Substitutions in a minibinder designed against cold-shock protein

The target is cold-shock protein: MANGSVDFFNDTGGYGFISTEDADEDVFFHMEDIGGADLVEGTDIEFDIEQAPKGPRATNIVRA

The starting design is an 81-residue minibinder: NNPNAVDPSKLKAISERVGRKFAQIVEADMPSAQAKINMMEGIVKSKLSKLTKGERKILAPILYRMLEEAKRRALEIAAAQ

Folding the sequences together gives this model.
């Protein structure tokens, strides 16, 4: 489980990026993976990094 | 010390990080090229809104050029399936 913060989130489109030291680059996420959490830019979160065919993405996102 | 001075290293770091996000978005599993374009536009506006006027004057043309290139790539990928 990794730690980071929301760097960008477009709730209209349902996608965002996480800033983390637990990865070499910012980590992409879908709104469907935030489990109803209230996320705004700067929210501290915990998450899993899943390697997918199109690159890494965050899953199981929860507020820290 | 000039609080309005532009730090070239700061702006370079921002543009490189935005570029890496665009590369990830272009390849991402998203519903359409338009969804990718909307997200990339949002990123540019968000990053520019956090800058001073002097910083925006320098970085905005760079980010919008990068945005147009990334939009073109997203559309090309969608057309090729």
């Amino acid at each position: 489980m990794a730690n980071g913060s929301v760097d960008f989130f477009n709730d209209t489109g349902g996608y965002g990026f996480i800033s983390t030291e637990d990865a070499d680059e910012d980590v992409f996420f879908h709104m469907e993976d935030i489990g109803g959490a209230d996320l705004v830019e700067g929210t501290d979160i915990e998450f899993d990094i899943e390697q997918a065919p199109k690159g890494p993405r965050a899953t199981n996102i929860v507020r820290a | 010390n000039n609080p309005n001075a532009v730090d070239p290293s700061k702006l370079k770091a921002i543009s490189e990080r935005v570029g890496r996000k665009f590369a990830q978005i272009v390849e991402a599993d998203m519903p359409s090229a338009q969804a990718k374009i909307n997200m990339m536009e949002g990123i540019v506006k968000s990053k520019l809104s956090k800058l001073t006027k002097g910083e925006r004057k320098i970085l905005a043309p760079i980010l919008y050029r990068m945005l147009e290139e990334a939009k073109r790539r997203a559309l090309e990928i969608a057309a090729a399936q």

All structures and binding outcomes described here are computational predictions, not measurements.

The first candidate carries R17F/N38H/I43M, and its predicted binding drops sharply. In the starting design, binder Arg17 on helix 1 forms a salt bridge with target Asp26. On helix 2, Ile43 rests against target Phe8 and Phe17, while Asn38 only grazes target Asn10. Phenylalanine cannot form the salt bridge, and methionine is more flexible than isoleucine, but the candidate has no reliable pose to show which change matters. The starting design remains the current lead.

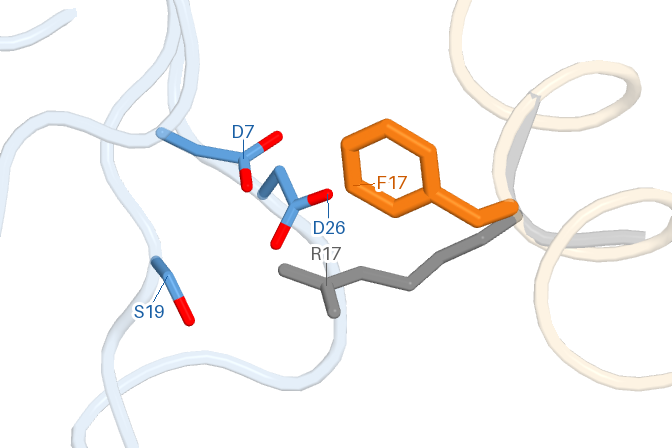
R17F overlaid on the earlier pose, with the old side chain in gray, the new in orange, and target Asp7, Ser19 and Asp26 in blue. Each close-up shows one of several predicted models, with close polar atoms joined by dashes; the text follows the consensus of the predictions, so the two can differ.

R17H/Q24K/M30Y seems to hurt modelled binding severely. In the lead, binder Gln24 on helix 1 lies against target Phe17 and hydrogen bonds to the backbone of target Asp26, and the binder's loop residue Met30 contacts target Tyr15 and Phe28. The candidate cannot be placed with confidence. Histidine, short and mostly uncharged, may give up the salt bridge, although the other substitutions could also contribute.

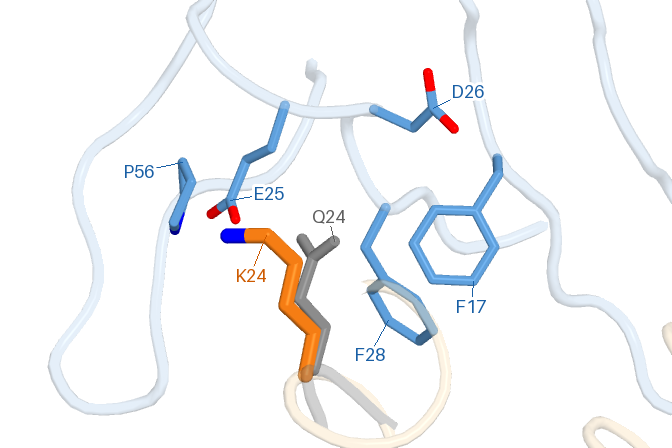
Q24K overlaid on the earlier pose, near target Phe17, Asp26 and Phe28.

K21F/Q24M/I43M is a predicted regression from the current lead. Binder Lys21, on helix 1, forms salt bridges with target Asp7 and Asp26 and leans on target Phe17. Phenylalanine removes that charge, and methionine at position 24 removes a hydrogen-bonding amide. No dependable pose emerges, plausibly because these nonpolar groups leave the target's polar atoms without partners.

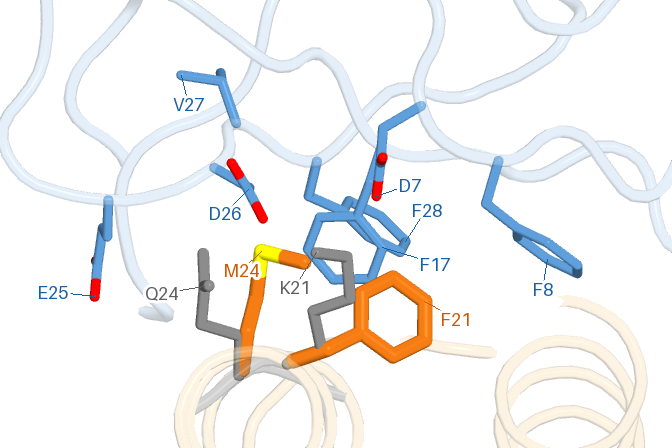
Q24M and K21F overlaid on the earlier pose, near target Asp7, Phe17 and Asp26.

Applied to the current lead, K21V/Q24E/I25Y strongly disfavors predicted binding. Valine cannot replace the salt bridges of binder Lys21, and Glu24 would bring a negative charge close to target Asp26. Binder Ile25, which touches target Phe17 from helix 1, becomes a much larger ring. Repulsion and crowding are both possible, but the bound arrangement is too uncertain to distinguish them.

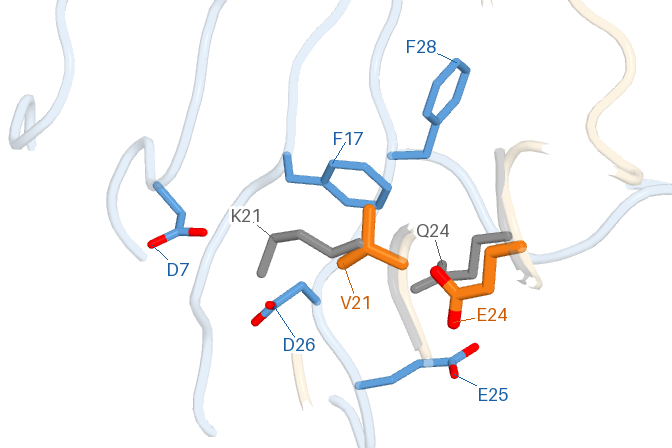
Q24E and K21V overlaid on the earlier pose, near target Asp7, Phe17 and Asp26.

K21R alone counts as a large loss for computed binding. Arginine preserves the positive charge that binder Lys21 presents to target Asp7 and Asp26, yet the complex is no longer confidently predicted. Charge is evidently not enough here, and the bulkier guanidinium group may fit poorly between those aspartates and target Phe17.

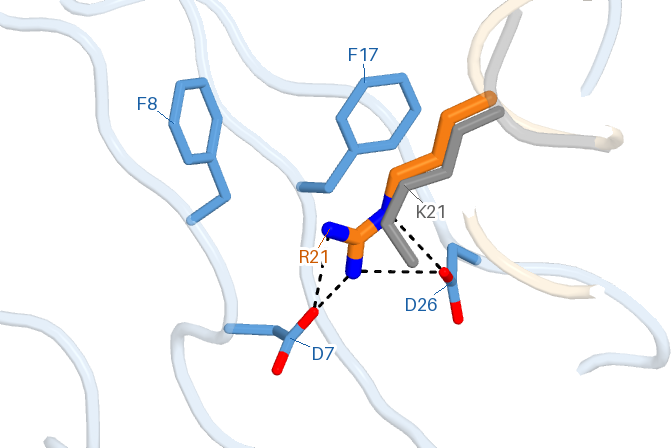
K21R beside target Asp7, Phe8, Phe17 and Asp26.

When R17Y/E27D/I43Y is introduced into the current lead, predicted binding is weakened. Binder position 17 loses the charge that paired with target Asp26, and a phenol replaces the compact Ile43 against target Phe8 and Phe17. Binder Glu27, on helix 1, has only marginal contact with target Lys54 before it is shortened. With no reliable pose, the effects cannot be separated.

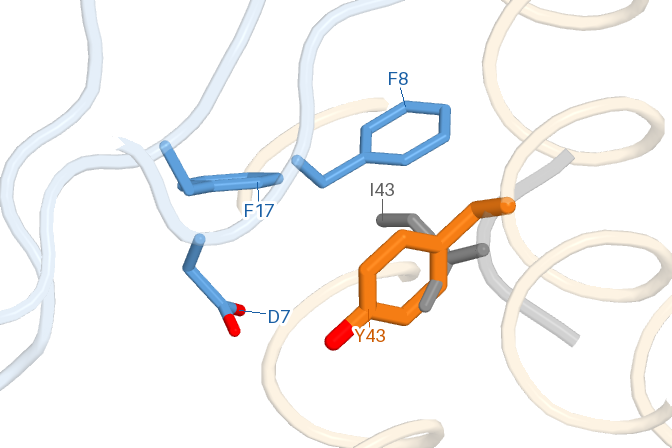
I43Y beside target Asp7, Phe8 and Phe17.

With Q24K/I25Y/M30L, modelled binding falls steeply. All the replaced binder residues touch the target's aromatic surface: Gln24 and Ile25 at Phe17, and Met30 at Tyr15 and Phe28. The candidate's placement is uncertain. Tyrosine and leucine can both pack against rings, so their shapes may be at fault, as may the loss of the glutamine amide.

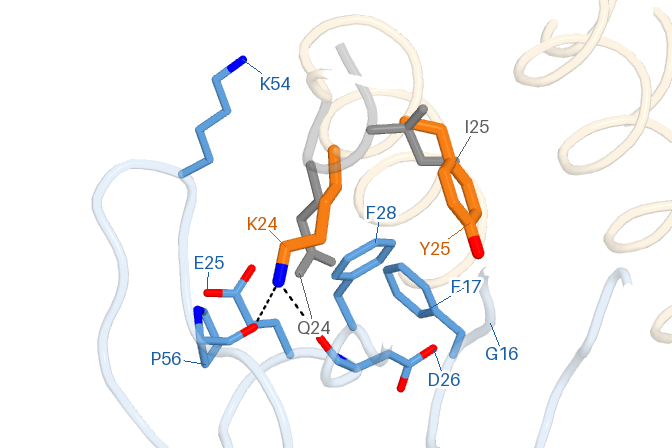
Q24K and I25Y beside target Phe17, Asp26 and Phe28.

R17K by itself appears to harm predicted binding. Lysine keeps the charge of binder Arg17 but has less reach and fewer hydrogen-bond donors to offer target Asp26. It may be an inadequate replacement among the lead's present neighboring residues, though no trustworthy pose is available to confirm this.

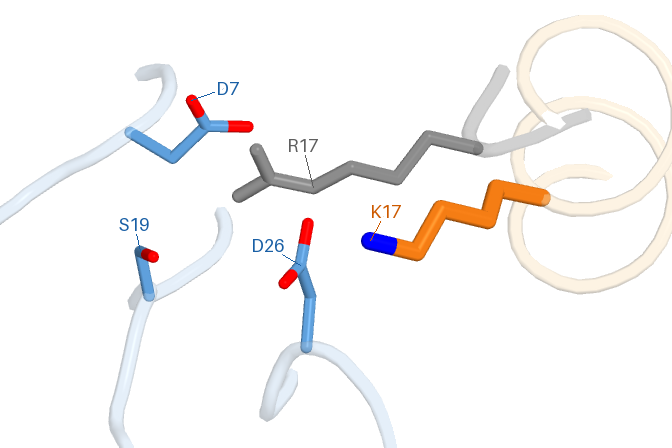
R17K beside target Asp7, Ser19 and Asp26.

Q24G/E27I/I43T represents a large computed step back from the current lead. Glycine deletes the binder side chain that met target Phe17 and the Asp26 backbone, and it also tends to destabilize helices. Threonine presents a smaller, more polar group to target Phe8 and Phe17, while Ile27 removes a binder charge near target Lys54. Lost packing is a reasonable explanation, but the new contacts cannot be determined.

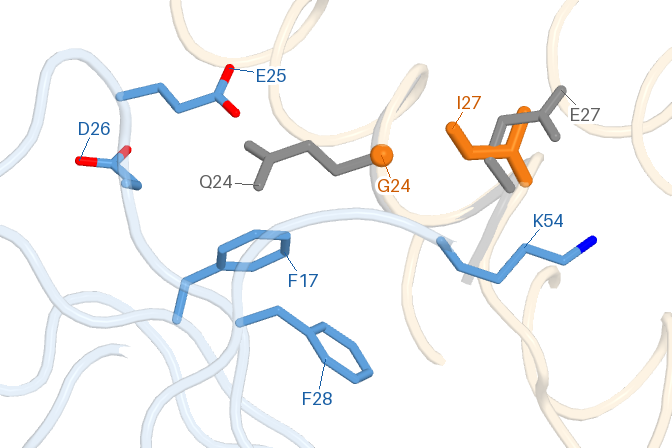
Q24G and E27I overlaid on the earlier pose, near target Phe17, Asp26 and Lys54.

Made in the current lead, K21R/Q24K/E27K heavily disfavors modelled binding. Binder helix 1 becomes more positive, which might seem to suit target Asp7 and Asp26, but no convincing complex results. K21R is already damaging alone, so the parts played by the new lysines are unclear. The starting design is still the lead.

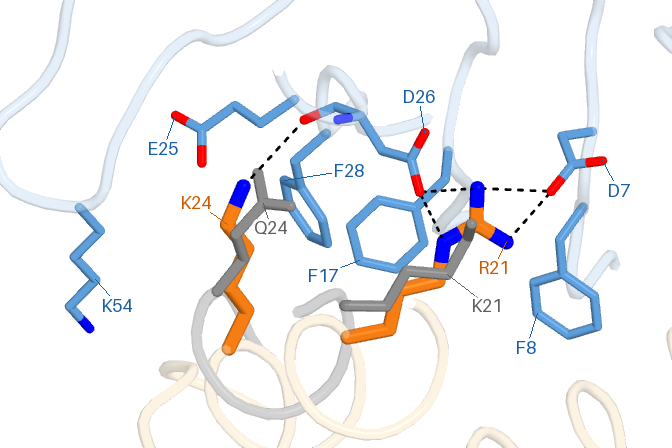
K21R and Q24K beside target Asp7, Phe17, Asp26 and Lys54.

Q24R is a major win for predicted binding. Binder Arg24 gives up the glutamine's hydrogen bond to the target Asp26 backbone but keeps the contact with Phe17. It also reaches target Phe28 and Gly55 and hydrogen bonds to the backbone of target Lys54, Gly55 and Pro56. The gain probably arises because a long side chain can lie along the aromatic rings while its guanidinium group donates to backbone carbonyls beyond them. This candidate becomes the current lead.

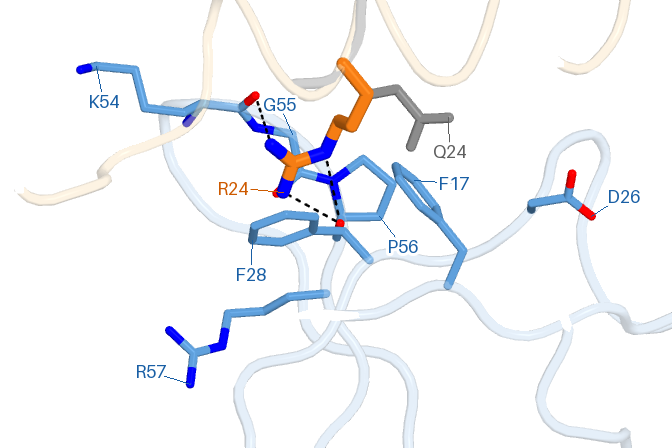
Q24R beside target Phe17, Asp26, Phe28, Lys54, Gly55 and Pro56.

When R24W is introduced into the new lead, computed binding is greatly weakened. Tryptophan could in principle stack with target Phe17 and Phe28, but its rigid indole cannot reproduce the arginine's hydrogen bonds to the target backbone. The binder loses its well-defined placement, suggesting that position 24 needs suitably placed donors as well as packing surface.

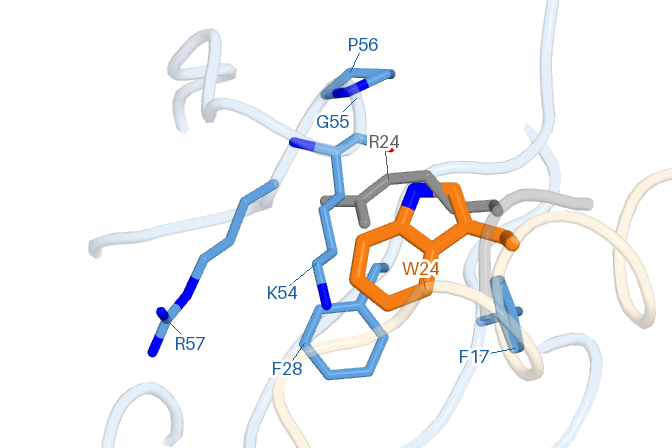
R24W beside target Phe17, Phe28, Lys54, Gly55 and Pro56.

The next candidate adds R17K/K21Q/G42S, and predicted binding rises. Binder Lys17 keeps the salt bridges to target Asp7 and Asp26 that Arg17 makes in the lead, and additionally packs against Asp7. Binder Gln21 exchanges the lysine's salt bridges for hydrogen bonds to the same aspartates and stays against target Phe17. On helix 2, where Gly42 scarcely met target Phe8, Ser42 sits against that ring and hydrogen bonds to target Asn10.

No single substitution can take the credit. R17K is unfavorable alone in the starting design, so its acceptance here presumably depends on Arg24 or on the accompanying changes. All three substitutions are carried forward with Q24R as the current lead.

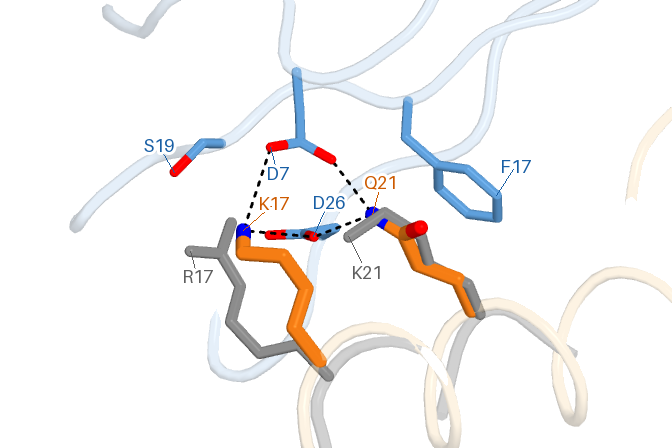
K21Q and R17K beside target Asp7, Phe17, Ser19 and Asp26.

R24Q/S42G/A74V seems to impair modelled binding. Binder Gln24 returns to the target Asp26 backbone and still touches Phe17, but the contacts with target Phe28 and Lys54 to Pro56 disappear. Binder Gly42 loses the hydrogen bond to target Asn10 and most of the contact with Phe8. Position 74, on helix 3, has no persistent target contact in either form, so the two reversions are the likelier cause.

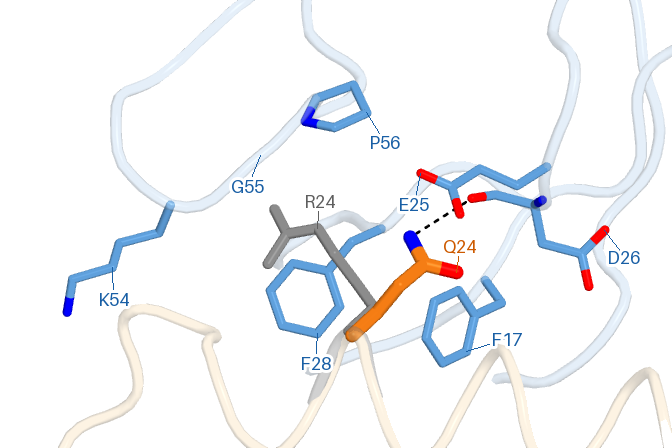
R24Q beside target Phe17, Asp26, Phe28 and Lys54 to Pro56.

K17H/R24H/D29Q is a severe predicted regression from the current lead. Histidine is poorly equipped to maintain either the salt bridges of binder Lys17 or the reach of Arg24 to the target backbone. The binder's loop residue Asp29 only brushes target Tyr15 and Lys54, which makes the histidines the stronger suspects, although the candidate yields no reliable pose.

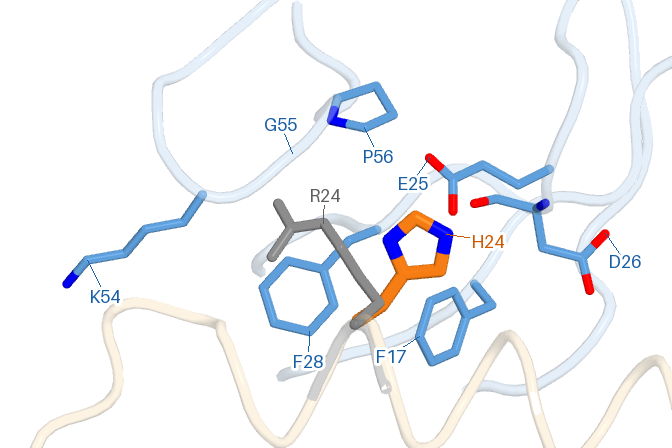
R24H overlaid on the earlier pose, near target Phe17, Phe28 and Lys54 to Pro56.

Applied to the current lead, I62V is essentially neutral for predicted binding. Binder position 62 lies on helix 3, and neither side chain makes sustained contact with the target. Elsewhere, binder Arg24 gains packing against target Lys54, without evident benefit. The substitution is not retained.

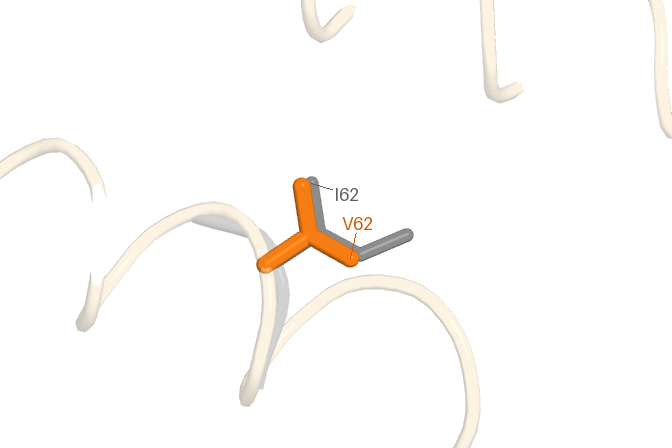
I62V, with no target residue close enough to be drawn.

I43Y alone amounts to a heavy loss for computed binding. Binder Ile43 fits against target Phe8 and Phe17, whereas the tyrosine candidate cannot be confidently positioned. A larger, rigid ring with a polar hydroxyl probably suits this hydrophobic contact poorly. That reading agrees with the earlier losses involving methionine, threonine or tyrosine here, although those candidates carry other changes too.

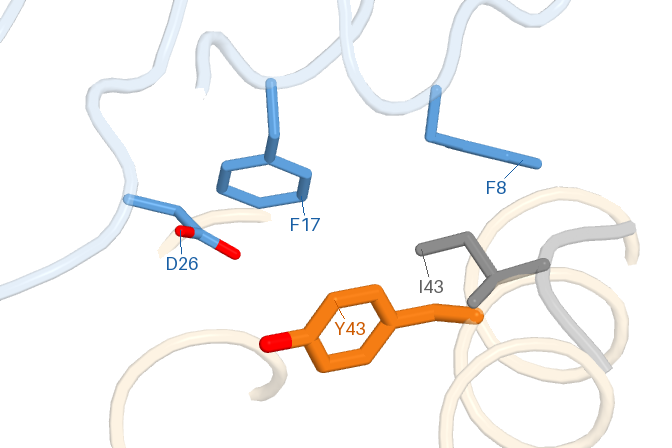
I43Y beside target Phe8, Phe17 and Asp26.

The best design overall carries R17K/K21Q/Q24R/G42S, has a confidently modelled interface, and is predicted to bind far better than the starting design. Its sequence is: NNPNAVDPSKLKAISEKVGRQFARIVEADMPSAQAKINMMESIVKSKLSKLTKGERKILAPILYRMLEEAKRRALEIAAAQ

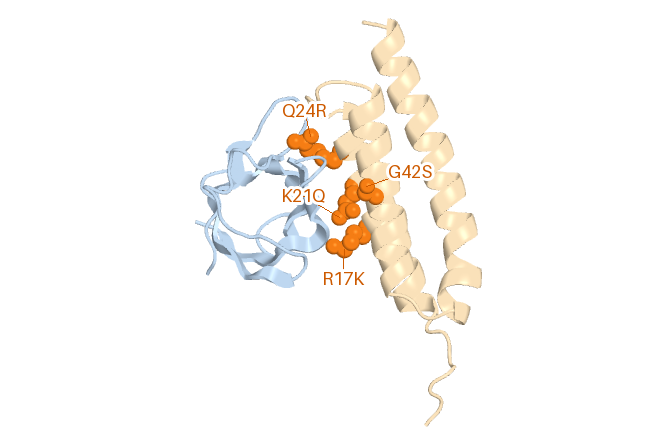
The final complex, with the target in pale blue, the binder in pale orange, and side chains that differ from the start as orange spheres.

The predictions favor a binder that covers the target's aromatic surface of Phe8, Tyr15, Phe17 and Phe28 with nonaromatic, hydrophobic side chains. Binder Met39 touches all of these rings, with Ile25, Ala28, Met30, Pro31 and Ile43 around it. The clearest single gain is arginine at binder position 24, which combines packing against the rings with hydrogen bonds to the target backbone from Lys54 to Pro56.

At the margins, the predictions favor well-fitted polar partners. Binder Lys17, Gln21 and Lys47 engage the acidic patch formed by target Asp7 and Asp26, binder Ser42 meets target Asn10, and binder Ser46 and Lys50 meet target Glu41. Lys17, Gln21 and Ser42 are supported only as a set in the presence of Arg24, and the roles of unvaried residues such as Met39 rest on their contacts alone.

The substitutions most clearly disfavored are tryptophan at binder position 24, tyrosine at 43 and, in the starting background, arginine at 21 or an unaccompanied lysine at 17. Candidates with rings at 17 or 25, nonpolar residues at 21, or lysine, glutamate, methionine, glycine or histidine at 24 also fare poorly, though only combinations are tested. Preserving charge does not ensure that predicted binding is preserved, and side-chain length, shape and hydrogen-bond geometry appear to matter as well.